# A nanobody against a Streptomyces DJ-1/PfpI family protein

The target is a DJ-1/PfpI family protein from Streptomyces, and the chain used here may be a single domain of it.

Target sequence: MAQRTVLLILFDGVQSLDVTGPLEVFAGAELQAPGSYGIRTASLDGAPVRTSSGLTLAPDTSLAAAPAPHTLLVPRRPGAPGARPPP

The site combines hydrophobic strand residues (I9, L72, V74), a helical patch (L63, A64), and loops where F11 and L44 sit among the charged D12, D45, R76 and R77.

The binder is a 121-residue nanobody, and both chains are numbered sequentially, without an antibody scheme.

Starting nanobody: EVQLVESGGGLVQAGGFLRLSCELRGSTLSTWIQAWFRQAPGKEREFVAGMDGSPKYAEFVKGRFTISRDNAKSTVYLQMSSLKPEDTAIYFCARVLYDDDSPDYIIELYWGRGTQVTVSS

Predicted structure:
Amino acid sequence: MAQRTVLLILFDGVQSLDVTGPLEVFAGAELQAPGSYGIRTASLDGAPVRTSSGLTLAPDTSLAAAPAPHTLLVPRRPGAPGARPPP
Amino acid sequence: EVQLVESGGGLVQAGGFLRLSCELRGSTLSTWIQAWFRQAPGKEREFVAGMDGSPKYAEFVKGRFTISRDNAKSTVYLQMSSLKPEDTAIYFCARVLYDDDSPDYIIELYWGRGTQVTVSS
């Protein structure tokens, strides 16, 4: 894998667009330039998560088992204590 | 230099209590996700407890451990009670921090060095 790796963190209550939006961007980039990006998903314990809108998303791996990525993406969670507000 | 420093481990008898701490040093970045993992000799690292919006616990620790944090001290805690010999392991803190100076909110995952917990019969 000579591509840039991306790890997307999933959690209960994630907004599905905050997951699928980045996935579609990287899928689009990969379609245009194959070998550019490898994107995988992880949850804390590797278990499926439930989105705020009621979808169930199964991650590729757990956080502990995930290889160190070039880029880590974490979807925002509204109202979470300690979360930095958006600009 | 960003570091996570775990403390609070040690030797305790079965049924005992420990409070593990994980202090963030070298950064004022906020924590989006915090979690505790453990690794016993000869075993893979496993999830213990995490907070990625709400508290989540592995089935084996449900009801015995409580995860919490103190943002003013940049410290997260794992309060452990009713400890059993099978809880013996090195406990690792993991934290996902974010940087608001980044246009894409570039985010970093950090792991601590671990703190030993030993529970004797």

Initially, its CDR3 lies against target L63, V74 and R76, while CDR1, CDR2 and framework residue F47 converge on target L44. Each step applies one or more script-chosen swaps to the current lead, the best design so far. Every structure and outcome here is computed, and none has been measured.

## CDR2 beside target L44

The first step, G50Y in CDR2, underperforms the starting design badly in silico. The glycine only grazes target L44, and with tyrosine there the complex has no reliable predicted arrangement. There may simply be no room for a ring.

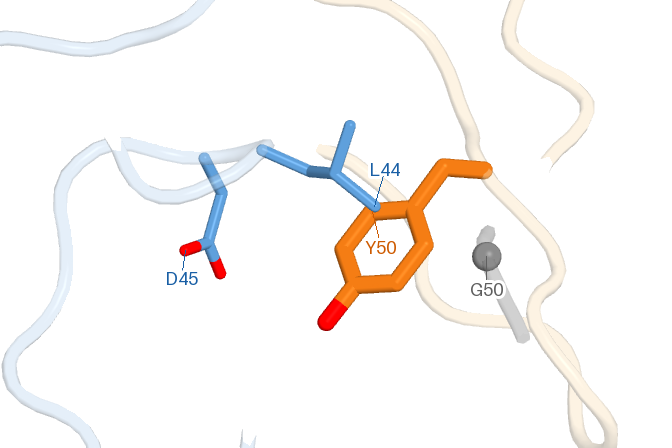
G50Y near target L44 and D45, with the old side chain in gray, the new one in orange and target residues in blue. Each close-up shows one of several predicted models, with close polar atoms joined by dashes; only those that persist from model to model count as bonds in the text.

T31I/G50D comes out far behind in the prediction. T31 in CDR1 has no persistent target contact to lose, yet the variant cannot be placed with confidence. A carboxylate beside target L44 is a plausible culprit, though the paired swaps prevent a firm assignment.

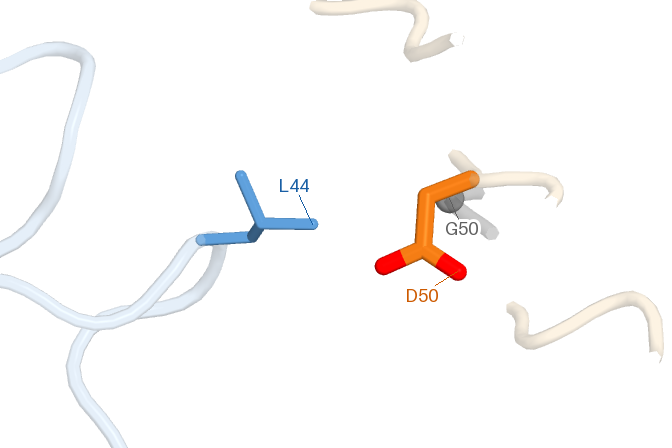
The G50D swap beside target L44.

## CDR3 and the target's strands

P55I/V96I outperforms the start in silico and becomes the current lead. Position 55 in CDR2 makes no lasting target contact with either side chain. In CDR3, V96 touches target V74, whereas isoleucine, one carbon larger, also reaches target I9. Binder A35 picks up target L44 as well. Fuller hydrophobic packing is an attractive explanation, but neither swap is tested alone.

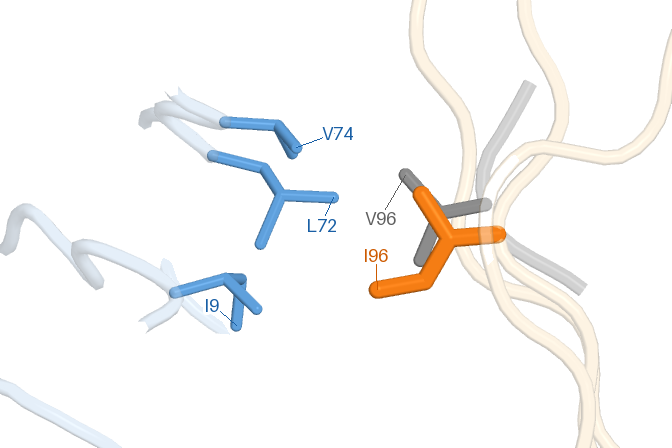
The V96I swap with target I9, L72 and V74.

I107Y in CDR3 leaves predicted binding about the same and is not kept. Isoleucine rests on target L72 and V74, while tyrosine retains only V74, and binder D100 loses target P81. Those lost contacts apparently count for little.

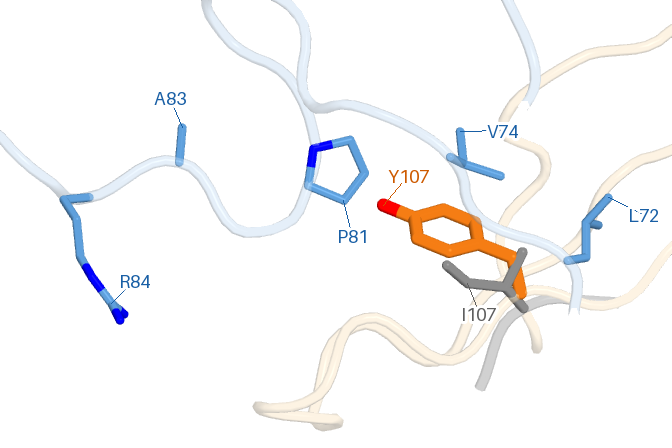
I107Y with target L72, V74, P81, A83 and R84.

I96E is predicted to diminish binding. Glutamate keeps target V74 and forms a salt bridge with target R77, and binder W32 gains target P78, but the contact with target I9 disappears. The ion pair probably cannot repay the cost of putting a charge in a hydrophobic spot.

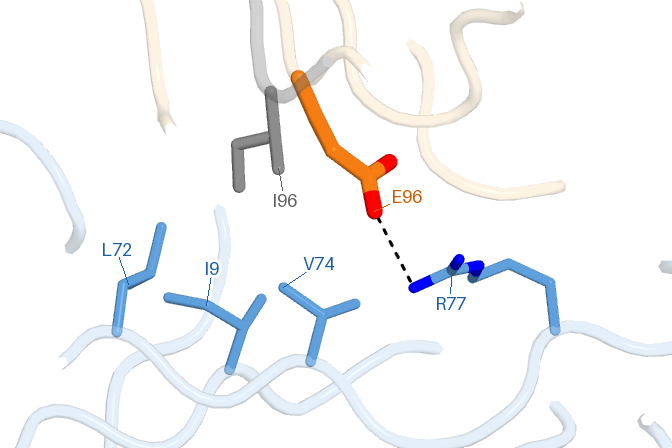
I96E among target I9, L72, V74 and R77.

With Y98V in CDR3, the prediction is essentially level, so tyrosine stays. The ring only brushes target A80 and P81 in this model, and valine makes no consistent contact, so little seems to be given up.

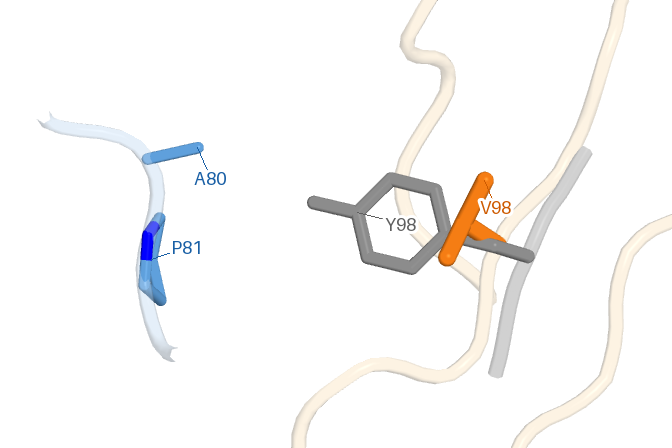
Y98V near target A80 and P81.

## CDR1 and CDR2 around target F11 and L44

Q34F in CDR1 comes out ahead in the prediction and joins the current lead. Both side chains make only glancing contact with target L44, and binder D100 loses target P81, so the contacts do not explain the gain. Phenylalanine might improve packing within the nanobody, but that is conjecture.

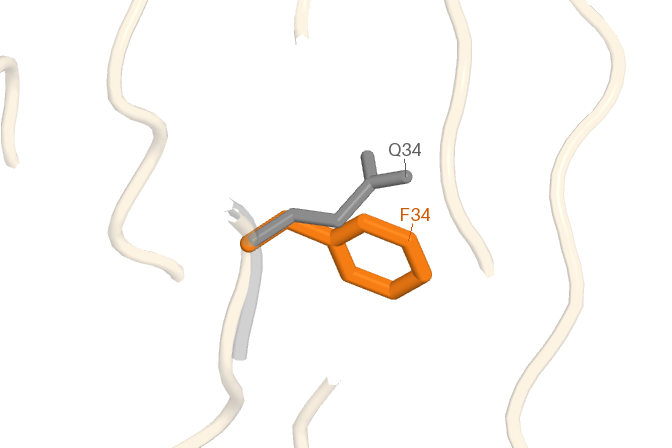
Q34F, with no target residue close enough to be drawn.

D52M in CDR2 underperforms the new lead in silico. Aspartate lies against target F11 and L44, close to the like charge of target D12. Methionine removes that repulsion and adds target L10 and S43, while binder Y98 loses a hydrogen bond it now makes to target R77. The longer side chain may disturb the wider fit despite touching more.

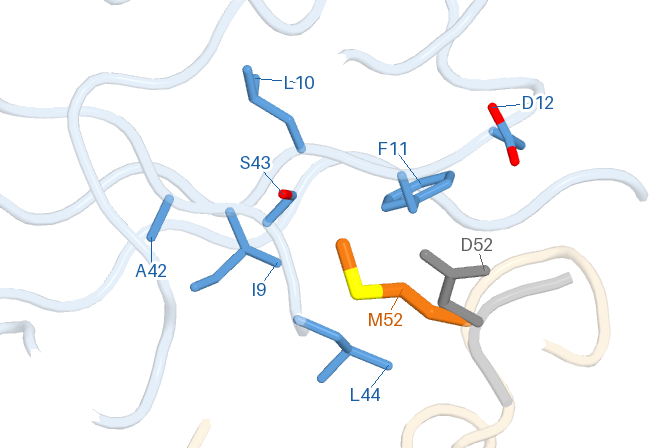
D52M with target residues including L10, F11, D12, S43 and L44.

D52Y/L109W is predicted to diminish binding sharply. In the current lead, D52 sits on target F11 and L44, and L109 in CDR3 on target L63 and L72. The variant yields no trustworthy complex. Either large ring, or both, could be crowding the interface.

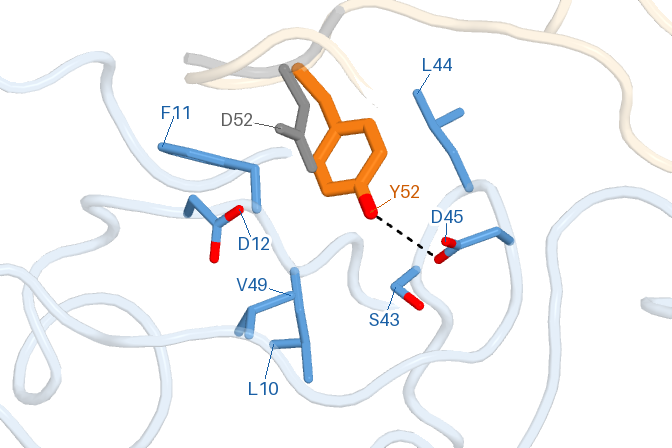
The D52Y swap with target residues including F11, D12, L44 and D45.

## Across the target's loops and helical patch

Y105F in CDR3 ties with the current lead in silico and is not adopted. Both rings lie against target R76, which suggests that the hydroxyl adds little.

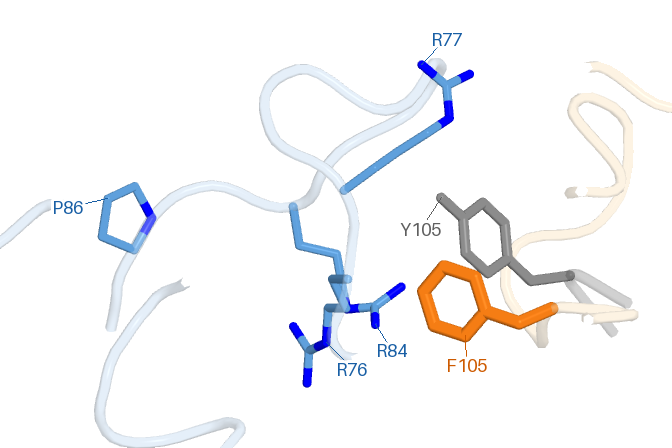
Y105F with target R76, R77, R84 and P86.

D52V makes no appreciable difference to predicted binding, and aspartate remains. Valine preserves the contacts with target F11 and L44, but the nanobody shifts. Its K56 trades a salt bridge with target D12 for one with target D45, and its S54 loses a hydrogen bond to target D12. Set beside methionine and tyrosine, this suggests that compactness matters more than charge at position 52.

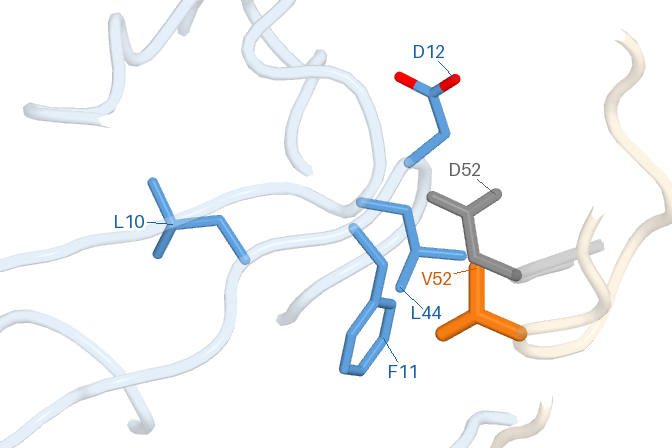
D52V with target L10, F11, D12 and L44.

L109F comes out behind in the prediction. Leucine and phenylalanine both meet target L63 and L72, so the contact partners offer no explanation. A flat, rigid ring may fit less well, which would also be consistent with the earlier variant carrying tryptophan here.

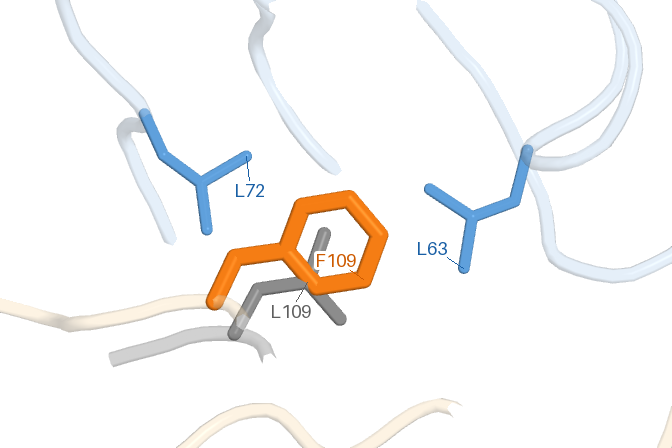
L109F beside target L63 and L72.

D100W in CDR3 performs on a par with the current lead in silico and is left out. Aspartate only skims target R84, whereas tryptophan settles against target R76 and P86. Meanwhile, binder Y98 loses both its hydrogen bond and its packing with target R77, so gains and losses may cancel.

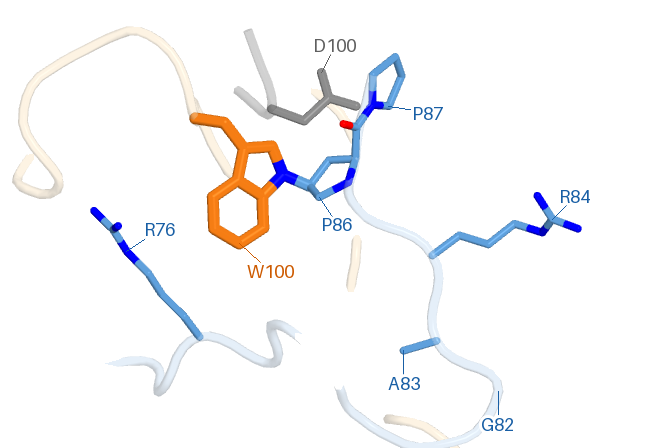
D100W with target residues including R76, R84 and P86.

I33W/Y98K falls far behind in the prediction. Before the swaps, I33 in CDR1 nestles against target F11 and L44, and Y98 both touches and hydrogen-bonds to target R77. Afterwards no dependable binding geometry emerges. Tryptophan may overfill its space, or lysine may repel the arginine, and this step cannot separate the two.

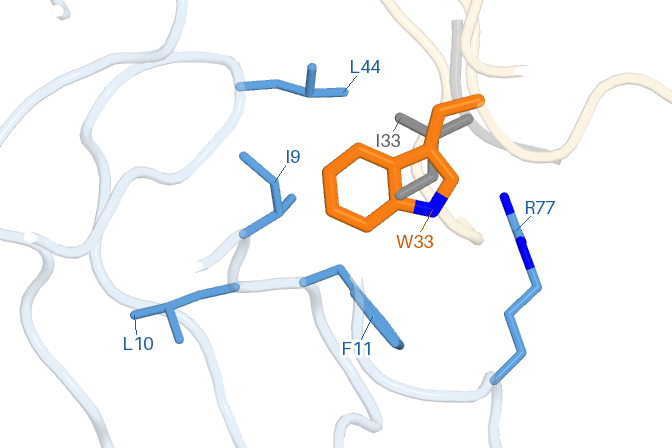
The I33W swap with target I9, L10, F11, L44 and R77.

G50N underperforms by a wide margin in silico. Asparagine makes fuller contact with target L44 than glycine does, but the nanobody moves. Its A35 loses target L44, and its D52 draws away from target F11 and D12. All three replacements for G50 appear in much poorer designs, suggesting that close approach here depends on having almost no bulk.

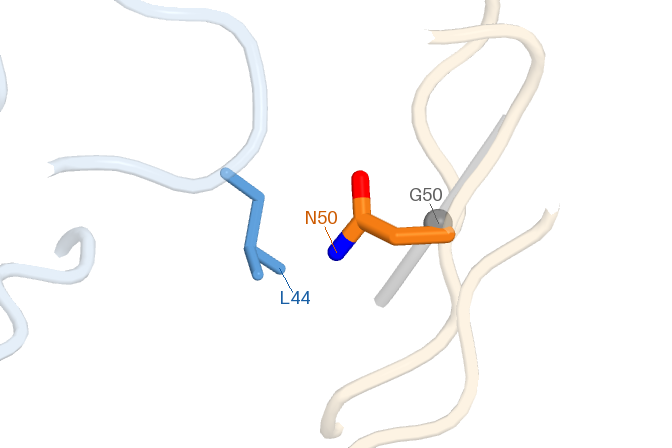
G50N beside target L44.

## CDR3 at target L72 and V74

I107G is predicted to boost binding and is carried forward. In the lead it replaces, isoleucine touches target V74. Glycine instead forms a main-chain hydrogen bond with the backbone of target L72, and binder Y105 makes another with the backbone of target V74. Binder Y98 leaves target R77 to rest on V74. Removing the side chain probably lets CDR3 pair with the target much as a β-strand would, an approach that isoleucine and tyrosine may both obstruct.

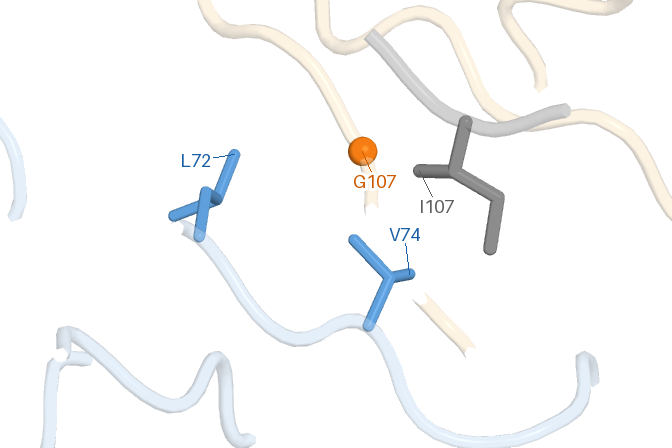
I107G with target L72 and V74.

## The interface as a whole

The best design carries Q34F/P55I/V96I/I107G. It far outperforms the start in silico, and its interface is predicted with confidence.

Final nanobody: EVQLVESGGGLVQAGGFLRLSCELRGSTLSTWIFAWFRQAPGKEREFVAGMDGSIKYAEFVKGRFTISRDNAKSTVYLQMSSLKPEDTAIYFCARILYDDDSPDYIGELYWGRGTQVTVSS

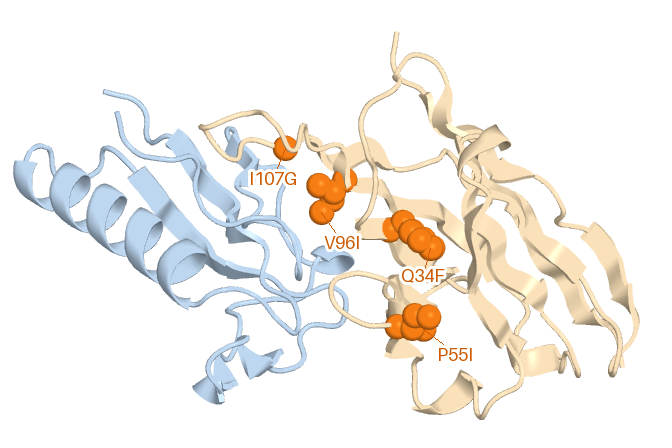
The final complex, with the target in pale blue, the binder in pale orange and side chains that differ from the start as orange spheres.

The predictions favor a closely fitted hydrophobic interface. Binder I33, A35, F47 and a compact residue at 52 gather around target L44, with glycine at 50 apparently leaving them room. Isoleucine at 96 meets target I9 and L72, while binder L109 and the framework residues F37, R45 and W111 cover the helical patch. Glycine is preferred at 107, where CDR3 pairs with the target backbone, flanked by an aromatic ring at 105 against target R76. Phenylalanine is favored at 34, for reasons the contacts leave open.

Polar contacts complete the model, with binder S54 and K56 engaging target D12, and binder S30 and D100 engaging target R77. At least the D12 pairings appear exchangeable. The predictions argue against enlarging position 50, placing a negative charge at 96, or using a long side chain at 52 or an aromatic one at 109. On this target, they favor a close fit over simply adding contacts.